Biochemist: A proline sits on a loop of this target, just beyond a strand ending in phenylalanine and tyrosine. The protein is a bacterial regulatory protein of the adaptive response, possibly just one domain of it, and the binder is a nanobody.

Target: MMKKLTPSVAMSEHQALYAALSARDRKFDGRFFVGVSSTGIYCRPVCSARTPKSENCSFYPSAAAAELAGFRPA

Starting nanobody: QVQLQESGGGLVQAGGSLRLSCAASGSNISLFSMGWYRQAPGKEREFVATISFTGTTYYADSVKGRFTISRDNAKNTVYLQMNSLKPEDTAVYYCAVSAVTPRPPGREYAYWGQGTQVTVSS

Predicted complex (target, then binder):
């Protein structure tokens, strides 16, 4: 298993990606995917769904990575 | 899909240097932490180095001062410069990219490359 980053580093990265998701920032479309633990779906940063709670979001470099994590496409 | 391809391994004499490259395709890795891991025969895969998307680096104690991880986001590539190599550095070296989870113990996924062999002769 890859070394898990320290909480402060992981929180910084998470905060940045969550802000991009919340803003529906098109600059990030195709650059990450969000997996939503409460629903089991994954989506693009520009997806029309309502923004999930931060604690339910994990971010993946590709749709395939999100699918390997057990998420289904929205 | 993410594909990671390591290169730059080979046979080198103790004290020598090698530079490993890991090129990513199928996704942009600039927003994610990247790492290098290694596995010697009969041993568990062990952490070597990681670089966050902000450029912060972390190293295993056994390689500090000898190895340097870096990234070139324009080329979607991460590097491991290995200097002062020792026979105990002999291993297959794997590149990896991980998901970003909200908190430990969160979900964590790593995509692994196929590995590149580094052999350090005495």
């Amino acid at each position: 298993m890859m070394k898990k980053l320290t909480p402060s580093v992981a929180m910084s990265e998470h905060q940045a990606l969550y802000a991009a998701l919340s803003a529906r920032d098109r600059k990030f479309d195709g650059r990450f995917f969000v997996g939503v633990s409460s629903t089991g779906i994954y989506c693009r940063p520009v997806c029309s769904a309502r923004t999930p709670k931060s604690e339910n979001c994990s971010f993946y470099p590709s749709a395939a990575a999100a699918e390997l994590a057990g998420f289904r496409p929205a | 899909q993410v594909q990671l391809q390591e290169s730059g391994g080979g046979l080198v004499q103790a004290g020598g240097s090698l530079r490993l490259s890991c090129a990513a395709s199928g996704s942009n890795i600039s927003l994610f932490s990247m790492g290098w891991y290694r596995q010697a025969p009969g041993k568990e895969r062990e952490f070597v180095a990681t670089i966050s998307f902000t450029g912060t680096t972390y190293y295993a104690d056994s390689v500090k001062g000898r190895f340097t991880i870096s990234r070139d986001n324009a080329k979607n590539t991460v590097y491991l410069q290995m200097n002062s190599l020792k026979p105990e550095d002999t291993a297959v070296y794997y590149c990896a990219v991980s998901a970003v989870t909200p908190r430990p113990p969160g979900r964590e996924y790593a995509y692994w490359g196929q590995g590149t062999q580094v052999t350090v002769s005495s």

How do they meet?

Structural biologist: That proline is the target's Pro61. The nanobody's CDR loops cover it, the adjoining strand and a helix carrying Glu13, His14 and Leu17, with numbering sequential along each chain. Every structure and outcome here is computed, with nothing measured in a lab. Each variant is compared with the incumbent, the best design so far.

Biochemist: What does Pro102→Trp do in CDR3?

Structural biologist: It gives a poorer predicted binder. Proline rests against the target's His14 and Glu55, whereas the tryptophan variant has no reliable placement. Proline's compact ring and restricted backbone may both suit this spot.

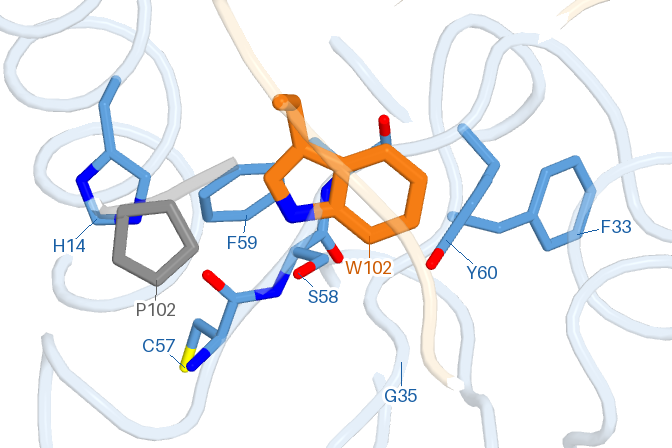
Pro102→Trp overlaid on the earlier pose near target His14 and Ser58, with the old side chain gray, the new one orange and target residues blue. The close-ups each come from a single predicted structure, whose polar contacts are dashed; the text counts only contacts that most of the models share.

Biochemist: And Arg107→Glu, in the same loop?

Structural biologist: The variant ranks lower. Arginine has no consistent contact with the target here, yet reversing its charge leaves the binding mode uncertain. The contacts don't explain why.

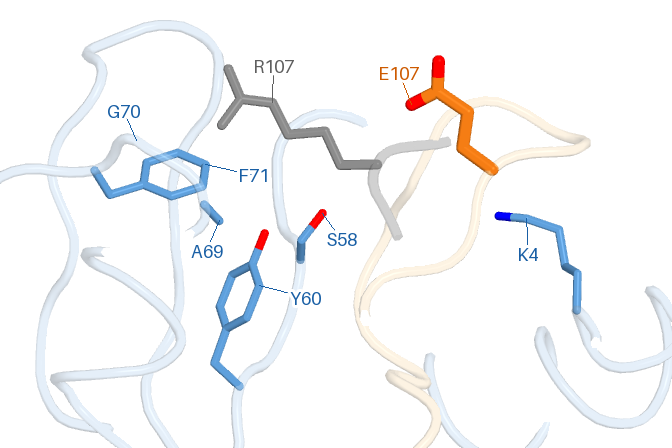
Arg107→Glu overlaid on the earlier pose, with target Lys4, Ser58 and Tyr60.

Biochemist: What about Ser33→Pro in CDR1 with Tyr109→Arg in CDR3?

Structural biologist: The modelled interaction gets stronger, and both mutations carry forward. Position 33 trades a hydrogen bond to the target's Glu13 for nonpolar contact with Val9. Arg109 reaches the target's Ala69, where tyrosine had no lasting partner. The nanobody also repositions, bringing its Tyr37 and Trp112 against the target's Leu5, with Tyr37 hydrogen bonding to that backbone. Neither mutation can take the credit alone.

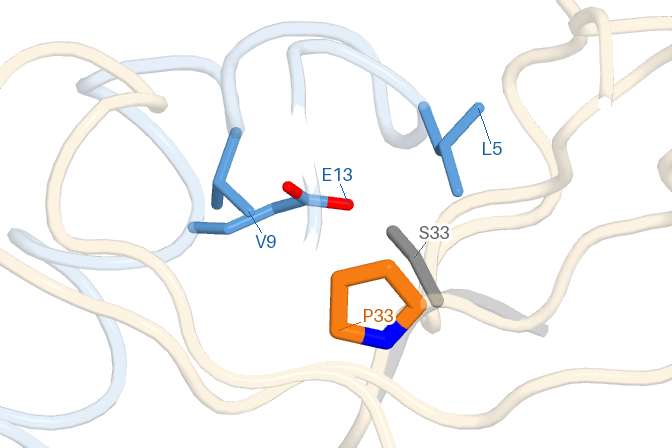
Ser33→Pro with target Leu5, Val9 and Glu13.

Biochemist: How does Phe32→Tyr in the nanobody's CDR1 fare?

Structural biologist: It underperforms badly in silico. The phenylalanine nestles among the target's own Phe32, Phe59, Tyr60 and Pro61, and with tyrosine no convincing complex emerges. This largely nonpolar patch probably lacks room or a partner for the hydroxyl.

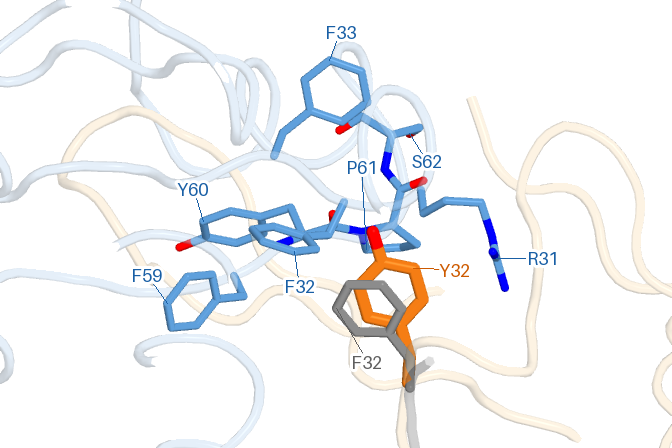
Binder Phe32→Tyr overlaid on the earlier pose, with target Phe32, Phe59, Tyr60 and Pro61.

Biochemist: Take Tyr111→Leu, at the end of CDR3.

Structural biologist: That ranks higher and becomes the incumbent. Tyrosine lay against the target's Ala65 and Leu68 and hydrogen bonded to the Ala65 backbone, while leucine holds no regular contact. The nanobody moves again, and its Tyr37 and Trp112 leave the target's Leu5. Lost contacts can't explain a gain, though the smaller side chain may let the other loops settle better.

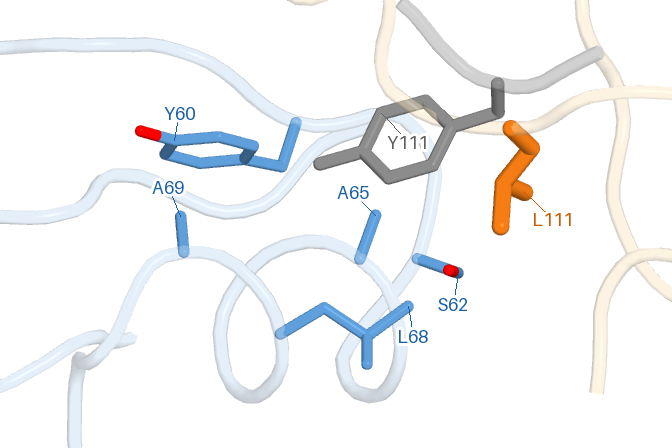
Tyr111→Leu with target Tyr60, Ala65 and Leu68.

Biochemist: What happens with Ser27→Leu in CDR1?

Structural biologist: The result is a better predicted binder, so leucine is kept. Serine hydrogen bonded to the backbone of the target's Pro61, and leucine leans against that residue instead. The nanobody reorients, and its Phe53 loses touch with the target's Ala16. Covering the nonpolar proline plausibly counts for more than an exposed hydrogen bond.

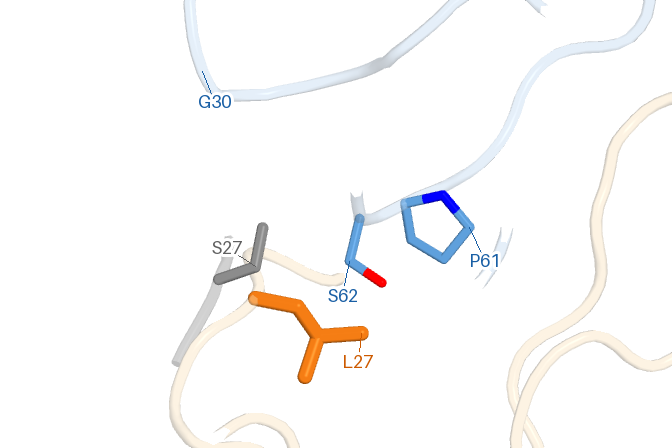
Ser27→Leu with target Gly30, Pro61 and Ser62.

Biochemist: Suppose Asn28→His and Phe32→Leu in CDR1 come with Phe53→Glu in CDR2.

Structural biologist: The modelled interaction gets much weaker, with no dependable arrangement. Asn28 only grazed the target's Arg31 and Pro61, but the nanobody's Phe32 occupied the aromatic patch and its Phe53 lay against the target's Glu13. Leucine may fill the patch poorly, and glutamate would put like charges together. Their effects can't be separated.

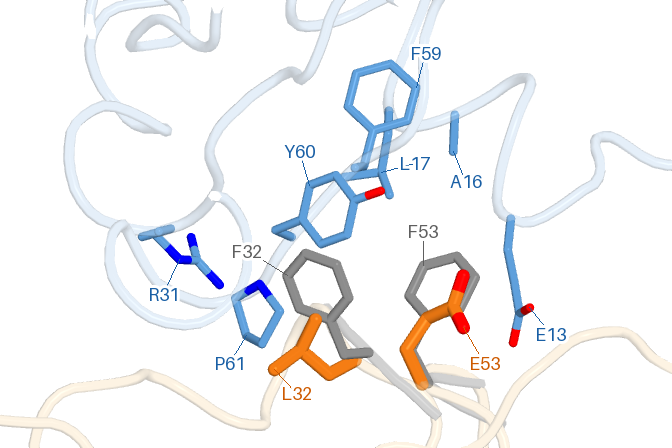
Binder Phe32→Leu and Phe53→Glu overlaid on the earlier pose, with target Glu13, Phe59 and Pro61.

Biochemist: And Val97→Trp, at the start of CDR3?

Structural biologist: It ranks far lower. Valine touches the target's Pro61, while tryptophan reaches Tyr60 and Ala65 as well, and the nanobody changes position. The large ring probably wedges the partners out of their earlier fit, despite touching more residues.

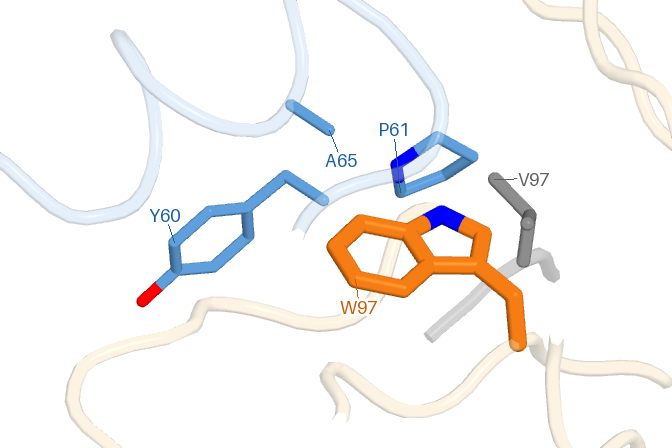
Val97→Trp with target Tyr60, Pro61 and Ala65.

Biochemist: What of Val100→Pro, Thr101→Ser and Pro102→Leu together in CDR3?

Structural biologist: They make a much poorer predicted binder, one that can't be placed reliably. Val100 sat against the target's Glu13, His14 and Leu17 and shared a backbone hydrogen bond with Phe59. Proline has no amide hydrogen, so it could disrupt such pairing. But Thr101, which brushed the target's His14 and Ser58, and Pro102, against His14 and Glu55, change too, so the cause stays open.

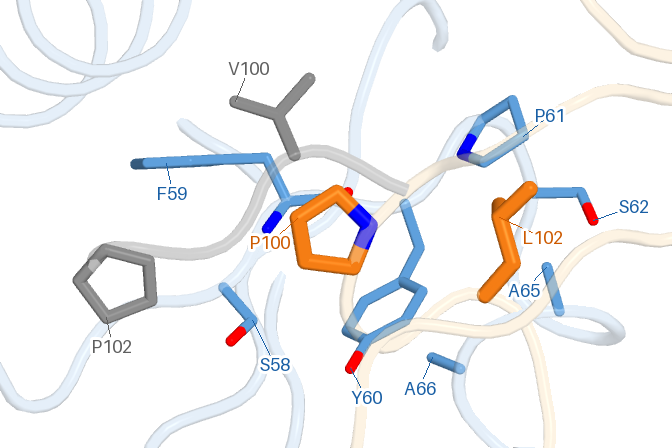
Val100→Pro and Pro102→Leu overlaid on the earlier pose, with target Ser58, Phe59 and Tyr60.

Biochemist: How about Pro102→Asp alone?

Structural biologist: The variant falls far below the incumbent in the ranking. Proline's contacts with the target's His14 and Glu55 give way to an unresolved complex. Repulsion from Glu55 could contribute, but neutral tryptophan also ranked lower, so losing the proline itself may matter.

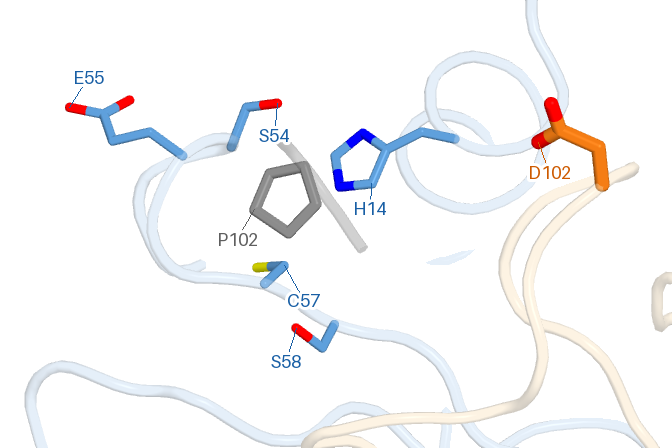
Pro102→Asp overlaid on the earlier pose, with target His14, Glu55 and Cys57.

Biochemist: And the nanobody's Phe32→Arg paired with Pro102→Leu?

Structural biologist: In silico it underperforms by a wide margin, and no trustworthy docking remains. Arginine would bring charge to the patch around the target's Phe59 and Pro61, while leucine replaces the ring beside His14 and Glu55. Either could be responsible, since both positions have already proved sensitive.

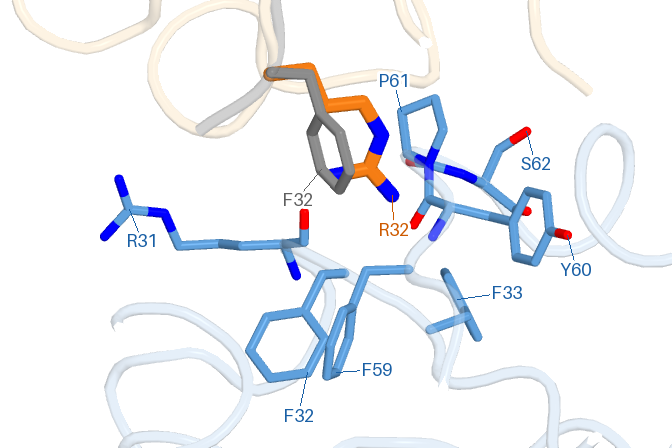
Binder Phe32→Arg overlaid on the earlier pose, with target Arg31, Phe32, Phe59 and Pro61.

Biochemist: What does Arg107→Asn do?

Structural biologist: The ranking is essentially unchanged, and the incumbent stays. By now Arg107 forms a salt bridge with the target's Glu13, and asparagine keeps no stable contact. The bridge apparently adds little. The earlier glutamate may have suffered from its negative charge, although that was in a different design.

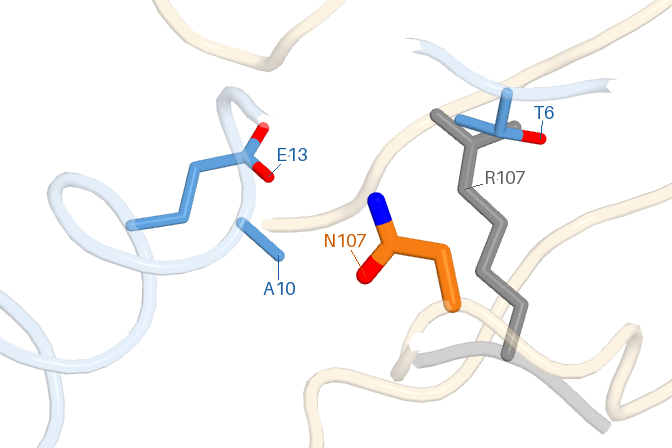
Arg107→Asn with target Thr6, Ala10 and Glu13.

Biochemist: Consider Asn28→Asp in CDR1, with Ser52→Gly and Phe53→His in CDR2.

Structural biologist: This variant outperforms the incumbent in silico, and all three mutations are retained. Asp28 turns a glancing contact into a salt bridge with the target's Arg31. Gly52 skims the target's Glu13 as serine did, and His53 lies against it as phenylalanine did. The charge pair is an appealing explanation, but a polar ring may also suit the glutamate, and neither is tested alone.

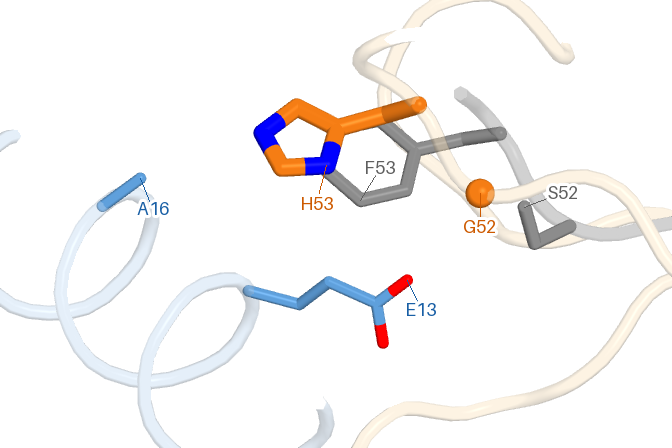
Phe53→His and Ser52→Gly with target Glu13 and Ala16.

Biochemist: What follows from Gly52→Trp with Val100→Asp?

Structural biologist: The modelled interaction weakens sharply, leaving no well-defined complex. Tryptophan adds bulk where glycine just reached the target's Glu13. Aspartate puts a negative charge where valine met Glu13, His14 and Leu17 and paired its backbone with Phe59. Crowding and repulsion are both plausible.

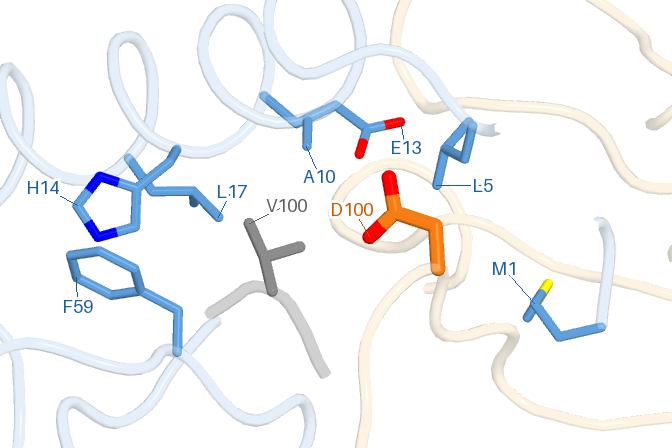
Val100→Asp overlaid on the earlier pose, with target Glu13, His14, Leu17 and Phe59.

Biochemist: And Leu31→His in CDR1?

Structural biologist: That is a far poorer predicted binder. Leucine fits against the target's Leu17, Phe28 and Arg31. Histidine keeps the first two but loses Arg31, and the nanobody's Ser30 also loses its hydrogen bond to that arginine. A polar ring seems ill suited to this greasy spot, and may disturb its neighbour.

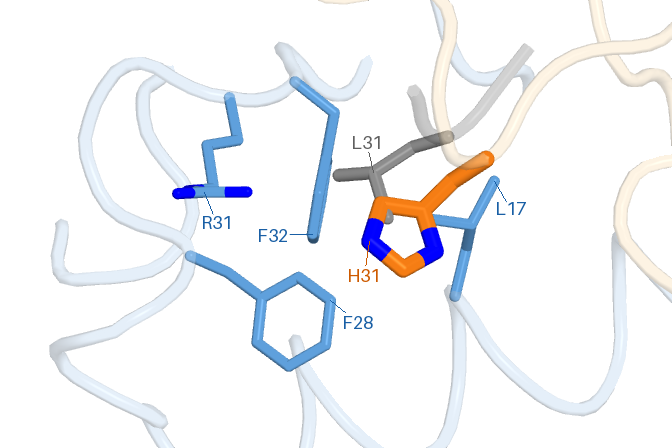
Leu31→His with target Leu17, Phe28 and Arg31.

Biochemist: What about Leu27→Pro, His53→Phe and Ala99→Asn, one in each CDR?

Structural biologist: Together they rank much lower, with no credible placement. Leu27 met the target's Pro61, His53 its Glu13 and Ala99 its Tyr60. Earlier incumbents tolerated Phe53, so suspicion falls more on proline bending CDR1 or asparagine crowding the tyrosine, though neither is isolated.

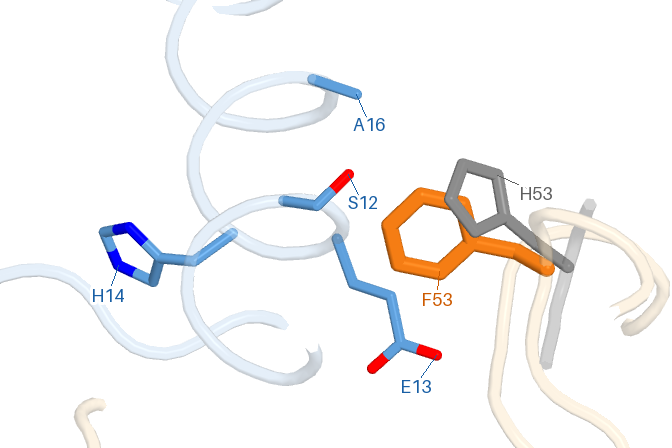
His53→Phe overlaid on the earlier pose, with target Glu13, His14 and Ala16.

Biochemist: How does Leu27→Ile compare?

Structural biologist: It ranks about level, so leucine stays. Isoleucine covers the target's Pro61 too, suggesting that nonpolar contact matters here more than the exact branching.

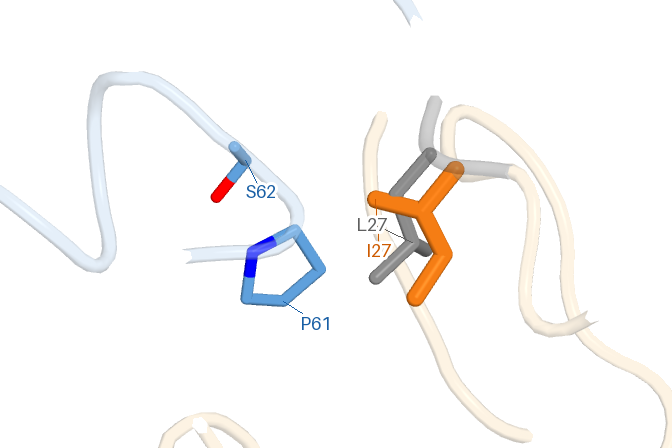
Leu27→Ile with target Pro61 and Ser62.

Biochemist: And Pro102→Arg with Arg107→Thr?

Structural biologist: The modelled interaction gets weaker. In this incumbent, Pro102 touches the target's His14, Glu55, Cys57 and Ser58. Arginine keeps His14 and Glu55 and adds a hydrogen bond to Ser54, but loses Cys57 and Ser58. Thr107 gives up the salt bridge to the target's Glu13. Since asparagine lost that bridge at little cost, replacing proline is the likelier cause.

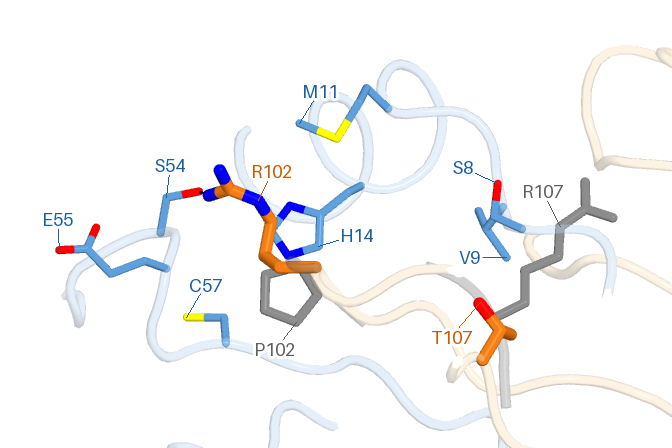
Pro102→Arg and Arg107→Thr with target His14, Ser54, Glu55 and Cys57.

Biochemist: Which design comes out best overall?

Structural biologist: The one carrying Ser27→Leu, Asn28→Asp, Ser33→Pro, Ser52→Gly, Phe53→His, Tyr109→Arg and Tyr111→Leu. It ranks far higher than the start, although its predicted interface is only moderately confident.

Final nanobody: QVQLQESGGGLVQAGGSLRLSCAASGLDISLFPMGWYRQAPGKEREFVATIGHTGTTYYADSVKGRFTISRDNAKNTVYLQMNSLKPEDTAVYYCAVSAVTPRPPGRERALWGQGTQVTVSS

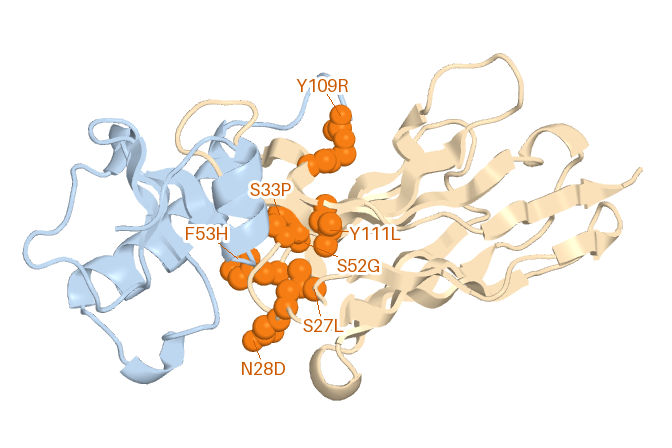
The whole final complex, with the target pale blue, the binder pale orange and side chains that differ from the start as orange spheres.

Biochemist: So what does this target want from a binder?

Structural biologist: The predictions favor a close, mostly nonpolar fit. In CDR1, that means phenylalanine at 32 among the target's Phe32, Phe59, Tyr60 and Pro61, leucine at 31 against its Leu17 and Phe28, and leucine or isoleucine at 27 over its Pro61. In CDR3, they favor compact residues: Val97 by the target's Pro61, Pro102 by its His14 and, on evidence from combined mutations only, Ala99 by its Tyr60 and Val100 pairing with its Phe59 backbone.

At the edges, the best design has Asp28 and Ser30 engaging the target's Arg31, and Pro33 and His53 against its Glu13, though their separate contributions are unknown. The salt bridge from the binder's Arg107 looks dispensable, and leucine is preferred to tyrosine at 111. The predictions argue against added polarity at binder positions 31 and 32, a bulky ring at 97, replacing Pro102, and probably negative charge facing the target's Glu13 or Glu55.